# A nanobody against a bacterial dienelactone hydrolase

Target, dienelactone hydrolase: MLRTTILAILFVAHSLTLSAEWITEQVPYQLNGTQFEGQLIYQASKQSLPAILMVPNWMGPTENATQKAKMIAQKGFAVFIADMYGIDIRPQNTQESAAAAGSVRADRPLMRARAQKAVDVLHQLADKHPINPDKTLSIGFCFGGGTVLELARSGTDSVQGVISFHGNLDTPNPSDAEQIKVPVLVLHGADDPYVPKAQIDDFFAEMQGAQVDFQFIAFGGAVHSFTNPEAQSEGARYHERSAKRSFAIMDDFAAEVLDL

Starting binder, a 116-residue nanobody: EVKLVESGGGLVQPGGSLRLSCAASGSSFLLVLMGWYRQTPGKQRDLVADISDSGYTEYGDSVKGRFTISRDNTKNTVYLQMNSLKPEDTAVYYCYGYTMSGEKYWGQGTQVTVSS

Computed backbone of the complex, before any changes:
């Protein structure tokens, strides 16, 4: 009698767990005649989800980016992976990645326009998906970190905050920080060999001079790409403790700026 | 501001060897990619070889098996060992590098002449 009741409860519990569904959708869009393809990722929900625009590292929208987006989405976000390059540009090595990222960074108005377009597309997806466009965060990694800082510098209010993970801090137009309307969070590897101290000093002067609501957190012992489990080089390397801390800090920031 | 300084070019006989080096200076930060292009008069620069800061290499087809690229990250320096040199290898050899932000830098070039 008692064995049959326990078995039925276990089967029901496992069935409900196994019915949780990932929604993953490729999302084509255009800007100024260029074709893009982003990716929407969330777990099926009856409630409206807060949204994250995720700008990937300079490899673009890869399987690595998808796995990072899934880790974030399971926290209760709808995540949209931006395509900063267009469908015809998918870097396959370091040289191609550097050239693609450098081309976009050399044209900051284009960089900002593409980041803003990705936000607009994410918000339009609310018509068919359980996404709350009024609760949107933009985050980015490496190249994507610099991208979301440029998005903030554009003066957009389409997002409620931006987070840069181990990213470029520099801008050719530091006075544009006067346009920033949203909180800025920078999560930095203290030992990052690609971001010189002078760039950090210039970033502080930029943010302070424009009275930006910003936080800068440096993780001792972490280098570039400390959130990427596949990073294994001397200058770009996974650091598990810093990665976990950085995502915990992201959770607190998101709860505050999105009223969660 | 990155400055790339080449050395080691010169005149060599066919079948001979040269070793080029290129040091990055004017910055404390690591270049993600360093390498060499070469140019003959009236032509575009062609990839010779490059090497990432993690040691991943790429070679132009015409130099595979004859040239070897290496780097010392502690000195931000790249080396090109050129063996079995041919008259067709005669060119100006340019060091280049990429930053993690995708900025490209070029050296001033060093002449390599393969002639008997």
């Amino acid at each position: 009698m008692l064995r049959t009741t326990i078995l039925a409860i276990l089967f029901v519990a496992h069935s409900l767990t196994l019915s949780a569904e990932w929604i993953t959708e490729q999302v084509p869009y255009q800007l100024n005649g260029t074709q893009f393809e982003g990716q929407l990722i969330y777990q099926a929900s009856k409630q409206s989800l807060p949204a994250i625009l995720m700008v990937p590292n300079w490899m673009g929208p890869t399987e690595n980016a998808t796995q990072k987006a899934k880790m974030i989405a399971q926290k209760g976000f709808a995540v949209f992976i931006a395509d900063m390059y267009g469908i015809d540009i998918r870097p396959q090595n370091t040289q191609e990645s550097a050239a693609a990222a450098g081309s976009v960074r050399a044209d900051r108005p284009l960089m900002r326009a593409r980041a803003q377009k990705a936000v607009d597309v994410l918000h339009q997806l609310a018509d068919k998906h359980p996404i709350n466009p009024d609760k949107t965060l933009s985050i980015g990694f490496c190249f994507g970190g610099g991208t979301v800082l440029e998005l903030a510098r554009s003066g957009t209010d389409s997002v409620q905050g931006v987070i840069s993970f181990h990213g470029n801090l520099d801008t050719p137009n530091p006075s544009d920080a006067e346009q920033i309307k949203v909180p800025v969070l920078v999560l930095h590897g203290a030992d990052d060999p690609y971001v010189p101290k002078a760039q950090i000093d210039d970033f502080f002067a930029e943010m302070q001079g424009a009275q930006v609501d910003f936080q800068f957190i440096a993780f001792g012992g972490a280098v570039h790409s400390f959130t990427n489990p596949e990073a294994q080089s001397e200058g770009a390397r996974y650091h598990e403790r810093s990665a976990k801390r950085s995502f915990a800090i992201m959770d607190d920031f998101a709860a505050e700026v999105l009223d969660l | 501001e990155v400055k790339l300084v080449e050395s080691g070019g010169g005149l060599v006989q066919p079948g001979g060897s040269l070793r080029l080096s290129c040091a990055a200076s004017g910055s404390s930060f690591l270049l993600v990619l360093m390498g060499w292009y070469r140019q003959t008069p009236g032509k575009q620069r062609d990839l010779v070889a490059d090497i990432s800061d993690s040691g991943y290499t790429e070679y132009g087809d015409s130099v595979k098996g004859r040239f070897t690229i290496s780097r010392d990250n502690t000195k931000n320096t790249v080396y090109l060992q050129m063996n079995s040199l041919k008259p067709e290898d005669t060119a100006v050899y340019y060091c280049y590098g990429y930053t993690m932000s995708g900025e490209k830098y070029w050296g001033q070039g060093t002449q390599v002449t393969v002639s008997s």

Residues are numbered sequentially along each chain, not by an antibody scheme. All structures and changes in binding described here were predicted, and none was measured.

The site combined helical residues of the target, including Thr94, Gln95, Ala98 and Arg105, with loops bearing Trp58, Cys142, His166 to Asn168, Asp170, Pro193 to Pro196, His224 and Glu234. The starting nanobody laid CDR1 against the Pro193 loop and Gln95, while CDR3 reached toward Trp58, His224 and Arg105.

## The Tyr194 loop and the Gln95 helix

The first trial made p.Leu30His, which was predicted to bind far worse than the starting design. In CDR1, Leu30 had rested against the target's Pro193 and Tyr194, with a backbone-to-backbone hydrogen bond to Pro193. A polar ring may have fitted there less well than a flexible aliphatic chain, but the variant could not be placed confidently on the target.

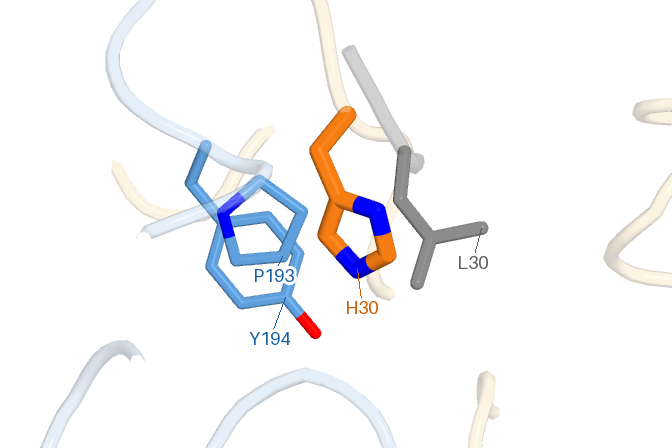
The p.Leu30His variant, laid onto the earlier pose beside Pro193 and Tyr194, with the old side chain gray, the new one orange and target residues blue. Each close-up shows one of several predicted models, with close polar atoms joined by dashes; the description keeps to bonds found in a majority of the models.

The variant combining p.Asp53Ser, p.Met100Asn and p.Ser101Gln also bound far worse in the prediction. Asp53 in CDR2 had hydrogen-bonded to the target's Tyr194. In CDR3, Met100 had touched target Trp58, Tyr194 and His224, and Ser101 had made a backbone hydrogen bond to target Arg105. No reliable pose emerged, though polar asparagine plausibly suited those aromatic neighbours poorly.

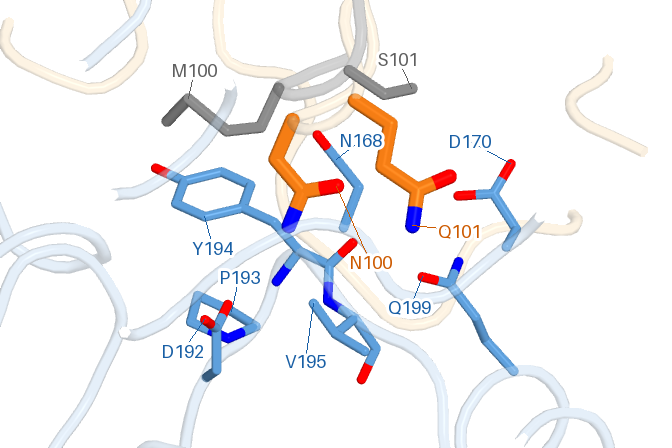
Changes p.Met100Asn and p.Ser101Gln, laid onto the earlier pose near target Asn168, Asp170, Tyr194 and Val195.

In simulations, p.Ser54Tyr with p.Tyr96Trp and p.Tyr98Leu was computed to bind far less favorably than the current lead, still the starting design. Ser54 in CDR2 had met the target's Ser233. In CDR3, Tyr96 had grazed target Gln95, and Tyr98 had covered target Ala98 and Ala99. Added bulk or the lost ring could have been responsible, but the pose was too uncertain to tell.

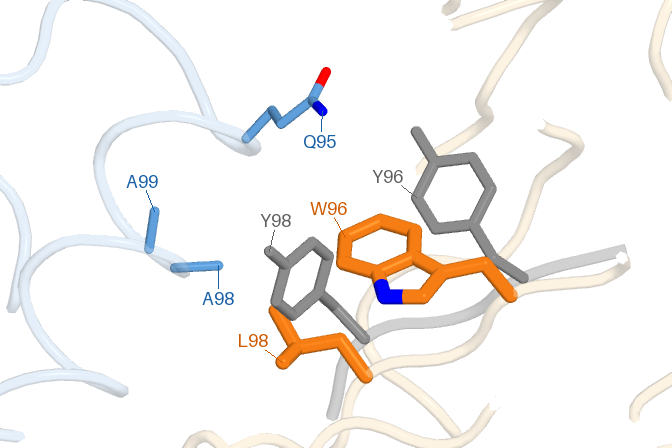
Changes p.Tyr98Leu and p.Tyr96Trp with target Gln95, Ala98 and Ala99.

Introducing p.Leu30Glu, p.Glu58Tyr and p.Gly102Lys was predicted to weaken binding greatly. Besides replacing the leucine on the Pro193 loop, this enlarged two lightly engaged binder residues: Glu58 in CDR2, near target Asn93, and Gly102 in CDR3, near target Trp58, Ala98 and Gly102. The model found no dependable placement, and no single change could be blamed.

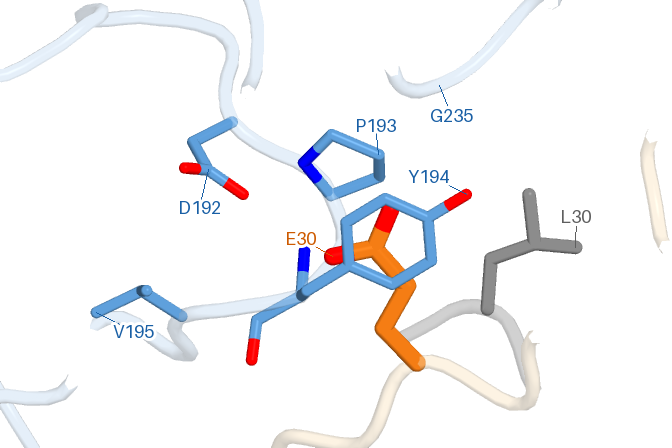
The p.Leu30Glu change, laid onto the earlier pose beside target Asp192, Pro193 and Tyr194.

With p.Leu33Val, p.Asp53Tyr and p.Thr99Ser, predicted affinity sank far below the current lead's. Leu33 in CDR1 had lain against the target's Thr94 and Gln95, while Thr99 in CDR3 only brushed target Trp58. Valine has less reach than leucine, and tyrosine removed the carboxylate that had bonded to target Tyr194. Either might have mattered, but the binding geometry was unresolved.

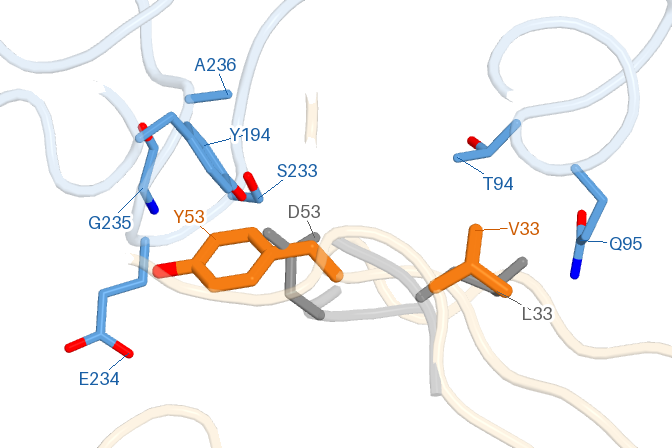
Changes p.Asp53Tyr and p.Leu33Val with target Thr94, Gln95, Tyr194 and Glu234.

## CDR2 and the CDR3 pocket

Making p.Gly102Pro alone gave a binder expected to bind worse, again without a trustworthy pose. The glycine had made only glancing contact with the target, so its value may have lain in its small size or in backbone angles that proline cannot adopt.

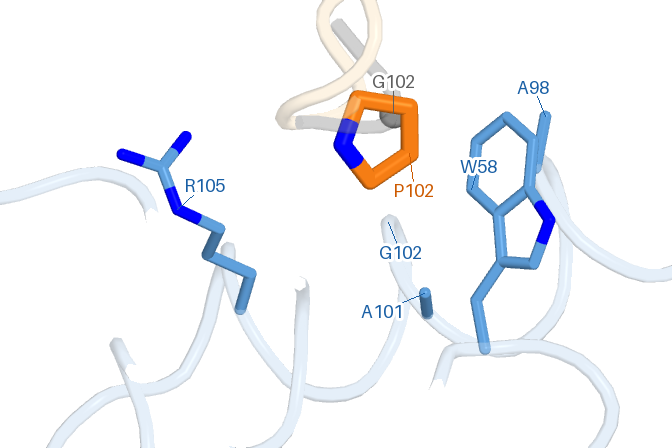
The p.Gly102Pro change with target Trp58, Ala98, Ala101, Gly102 and Arg105.

The p.Tyr56Asn variant was predicted to bind better and became the current lead. Neither residue at this CDR2 position held a steady contact with the target in this trial, so the contacts did not explain the gain.

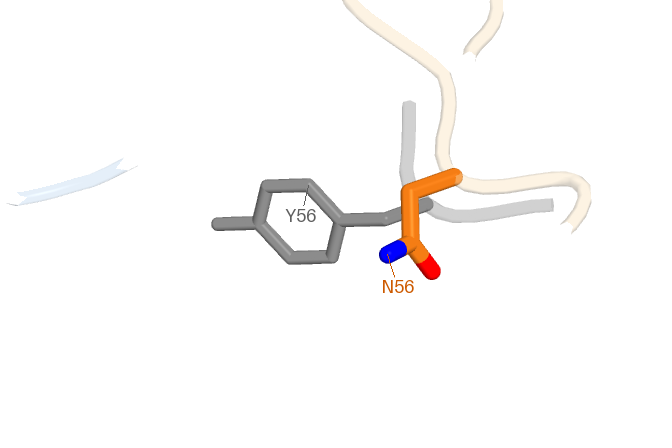
The p.Tyr56Asn change, with no target residue near enough to be drawn.

In simulations, p.Tyr98Phe with p.Met100Pro and p.Ser101Phe was predicted to bind more favorably than the current lead, and all three were carried forward. Phe98 kept contact with the target's Ala98 but not Ala99. Pro100 retained the methionine's partners in that lead, target Trp58, Cys142, Tyr194 and His224, and may have stiffened the loop.

Phe101 gave up the serine's contacts with target Arg105 and instead settled among Cys142, Gly167, Asn168, Tyr194, Val195 and His224. Elsewhere, binder Val32 gained contact with Tyr194, Ser52 met Thr94, and Asp50 hydrogen-bonded to Gln95. Burying a ring in that pocket was a plausible source of the gain, although no variant isolated it.

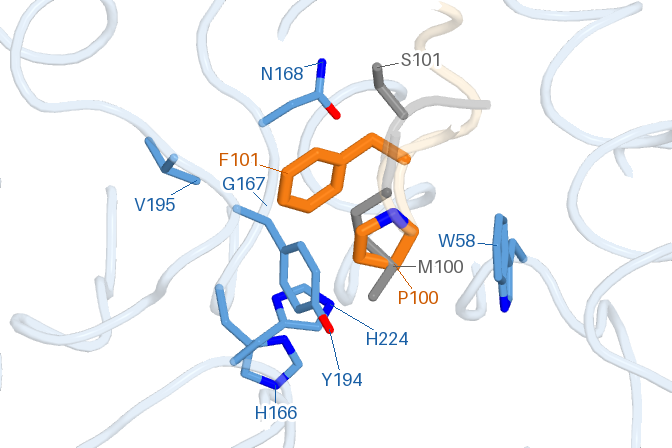
Changes p.Ser101Phe and p.Met100Pro with target Trp58, Gly167, Asn168, Tyr194, Val195 and His224.

Introducing p.Thr99Phe, p.Gly102Tyr and p.Glu103Asn greatly weakened predicted binding, despite several new contacts. Phe99 pressed on the target's Tyr194, which threonine had only skimmed. Tyr102 lay against target Ala101, Gly102 and Arg105 and hydrogen-bonded to the backbone of that glycine. Binder Phe98 also reached Trp58, and Phe101 made a backbone hydrogen bond to Arg105.

However, Asn103 lost the salt bridge that Glu103 had formed with target Arg105 in the current lead. Binder Phe29 came away from Tyr194, and Leu30 from both Pro193 and Tyr194. The larger CDR3 side chains may have levered CDR1 off its loop.

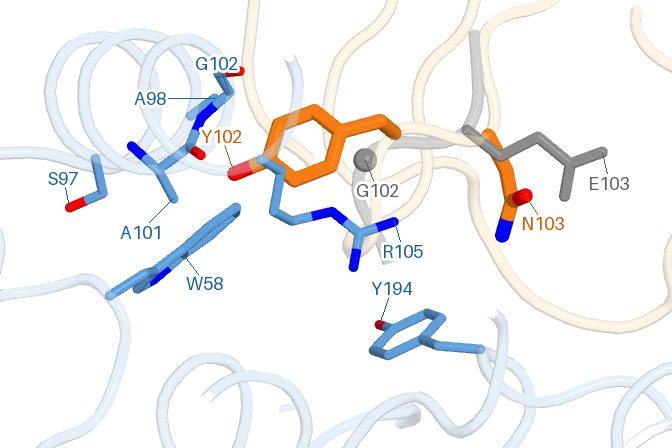
Changes p.Gly102Tyr and p.Glu103Asn, with the old binder laid onto the new pose, near target Ala101, Gly102, Arg105 and Tyr194.

## Around Thr94 and Glu234

With p.Leu31Phe, p.Ser52Ala and p.Glu58Lys, predicted affinity rose, and this variant became the current lead. All three positions kept their target partners: Phe31 in CDR1 grazed Tyr194, while in CDR2 Ala52 rested on Thr94 and Lys58 on Gln95. Binder Leu30 additionally reached target Glu234. Alanine may have suited the threonine's methyl group, but such similar contacts left the gain largely unexplained.

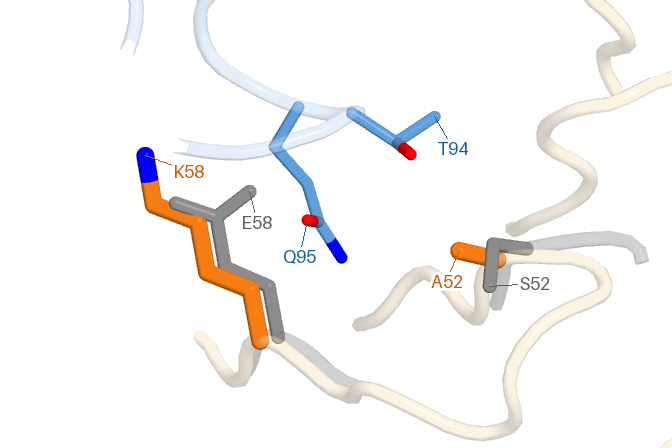
Changes p.Ser52Ala and p.Glu58Lys with target Thr94 and Gln95.

Making p.Ser28Asn, p.Leu30Arg and p.Lys58Glu gave a binder expected to bind about equally well, so the current lead stayed. Asn28 in CDR1 skimmed the target's Pro193 as serine had, and Glu58 still lay on target Gln95. Arg30 preserved the leucine's contacts and backbone bond while adding a salt bridge to target Glu234. Its aliphatic stem probably stood in for leucine, and an exposed ion pair often adds little.

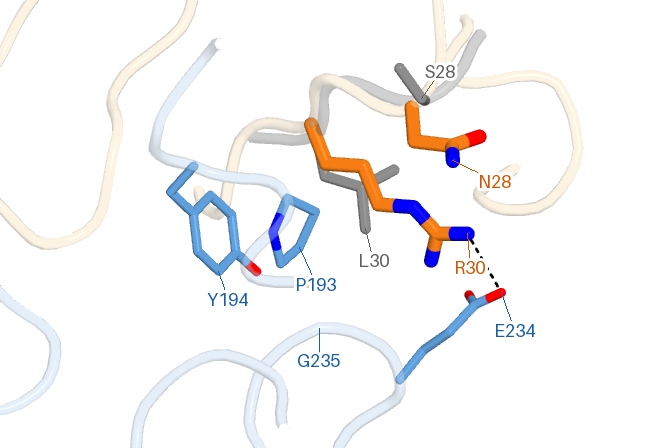
Changes p.Leu30Arg and p.Ser28Asn with target Pro193, Tyr194 and Glu234.

The variant with only p.Ser28Asn bound about as well in the prediction and was not kept. The position stayed at the fringe of target Pro193. Binder Leu30 lost contact with target Glu234, suggesting that this contact counted for little.

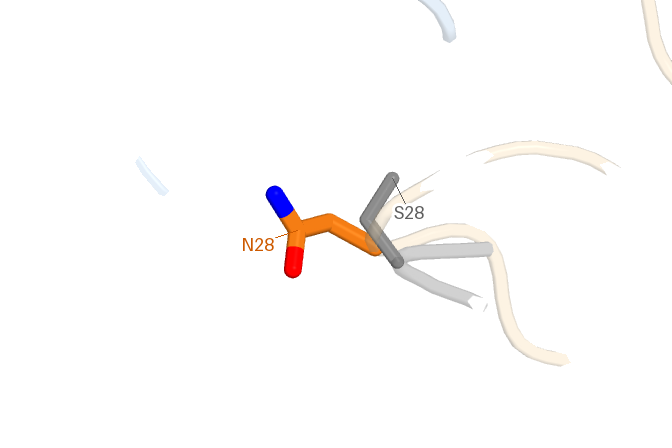
The p.Ser28Asn change, with no target residue within drawing distance.

## The Ala98 and Arg105 helix and its surroundings

In simulations, p.Phe98His was computed to bind about as favorably as the current lead, which was retained. Histidine sat on the target's Ala98 just as phenylalanine had, so a flat ring seemed sufficient there even when polar.

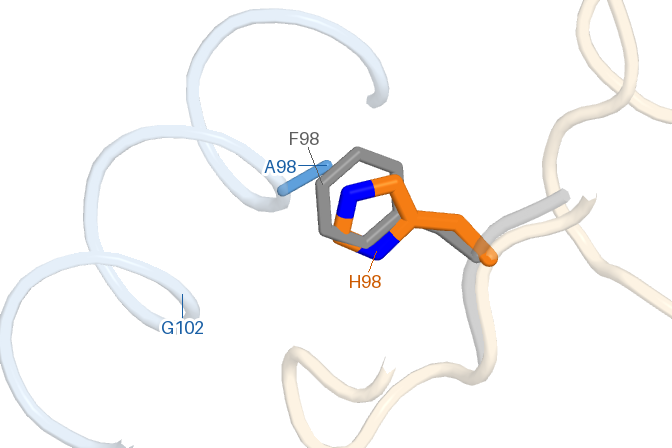
The p.Phe98His change with target Ala98 and Gly102.

Introducing p.Leu30Arg, p.Lys58Glu and p.Lys104Leu left predicted binding about the same, and the current lead stood. Arg30 again paired with the target's Glu234, Glu58 stayed against target Gln95, and CDR3 position 104 had no steady contact before or after. Both reversals at binder position 58 came with Arg30, so opposing effects could not be excluded.

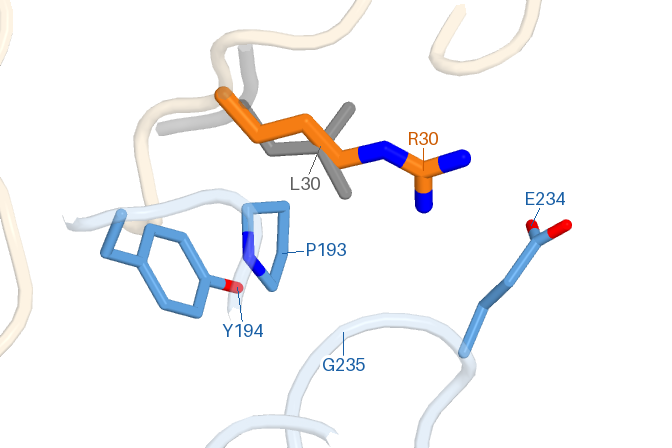
The p.Leu30Arg change with target Pro193, Tyr194, Glu234 and Gly235.

With p.Asp50Pro, p.Pro100Gly and p.Glu103Gln, predicted affinity fell far below the current lead's. Pro50 in CDR2 lost the hydrogen bond to the target's Gln95. Gly100 only grazed the four target residues that proline had nestled against, and Gln103 gave up the salt bridge to target Arg105.

Binder Val32 and Ala52 also left Thr94, and Leu30 left Glu234. New contacts, from binder Asp53 to Tyr194, Phe98 to Ala99 and Phe101 to Arg105, evidently did not compensate. Three likely anchors went together, so their individual worth remained unknown.

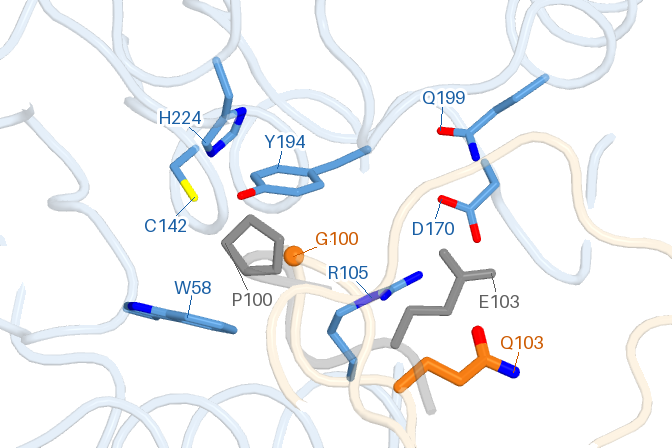
Changes p.Pro100Gly and p.Glu103Gln with target Trp58, Arg105, Cys142, Asp170, Tyr194 and His224.

## What the target wanted

The best design overall came from the tenth trial: EVKLVESGGGLVQPGGSLRLSCAASGSSFLFVLMGWYRQTPGKQRDLVADIADSGNTKYGDSVKGRFTISRDNTKNTVYLQMNSLKPEDTAVYYCYGFTPFGEKYWGQGTQVTVSS

It carried p.Leu31Phe, p.Ser52Ala, p.Tyr56Asn, p.Glu58Lys, p.Tyr98Phe, p.Met100Pro and p.Ser101Phe, and was predicted to bind far better than the start. Its interface was modelled with confidence and included a backbone hydrogen bond from binder Asn56 to target Gln95.

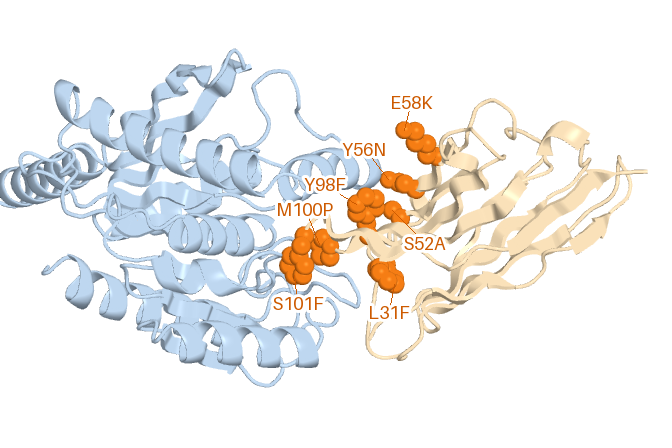
The final complex, with the target pale blue, the binder pale orange and side chains that differ from the start as orange spheres.

The predictions favored a nonpolar CDR3 core, with Pro100 against the target's Trp58, Tyr194 and His224, and Phe101 in the pocket beside Cys142 and Val195. They favored keeping CDR1 on the Pro193 loop through Phe29 and an aliphatic stretch at position 30, from leucine or, in the later background, arginine. Around target Thr94 and Gln95, the preferred binder had Val32, Leu33, a small Ala52, and Asp50 and Asn56 as hydrogen-bond partners. A ring at binder position 98 suited target Ala98, and Glu103 complemented target Arg105 despite the nearby Asp170.

The predictions disfavored histidine at binder position 30 and proline at 102. On weaker evidence from combined changes, they also argued against glutamate at 30, bulk at 99 or 102, glycine or asparagine at 100, and removing the acids at 50 and 103.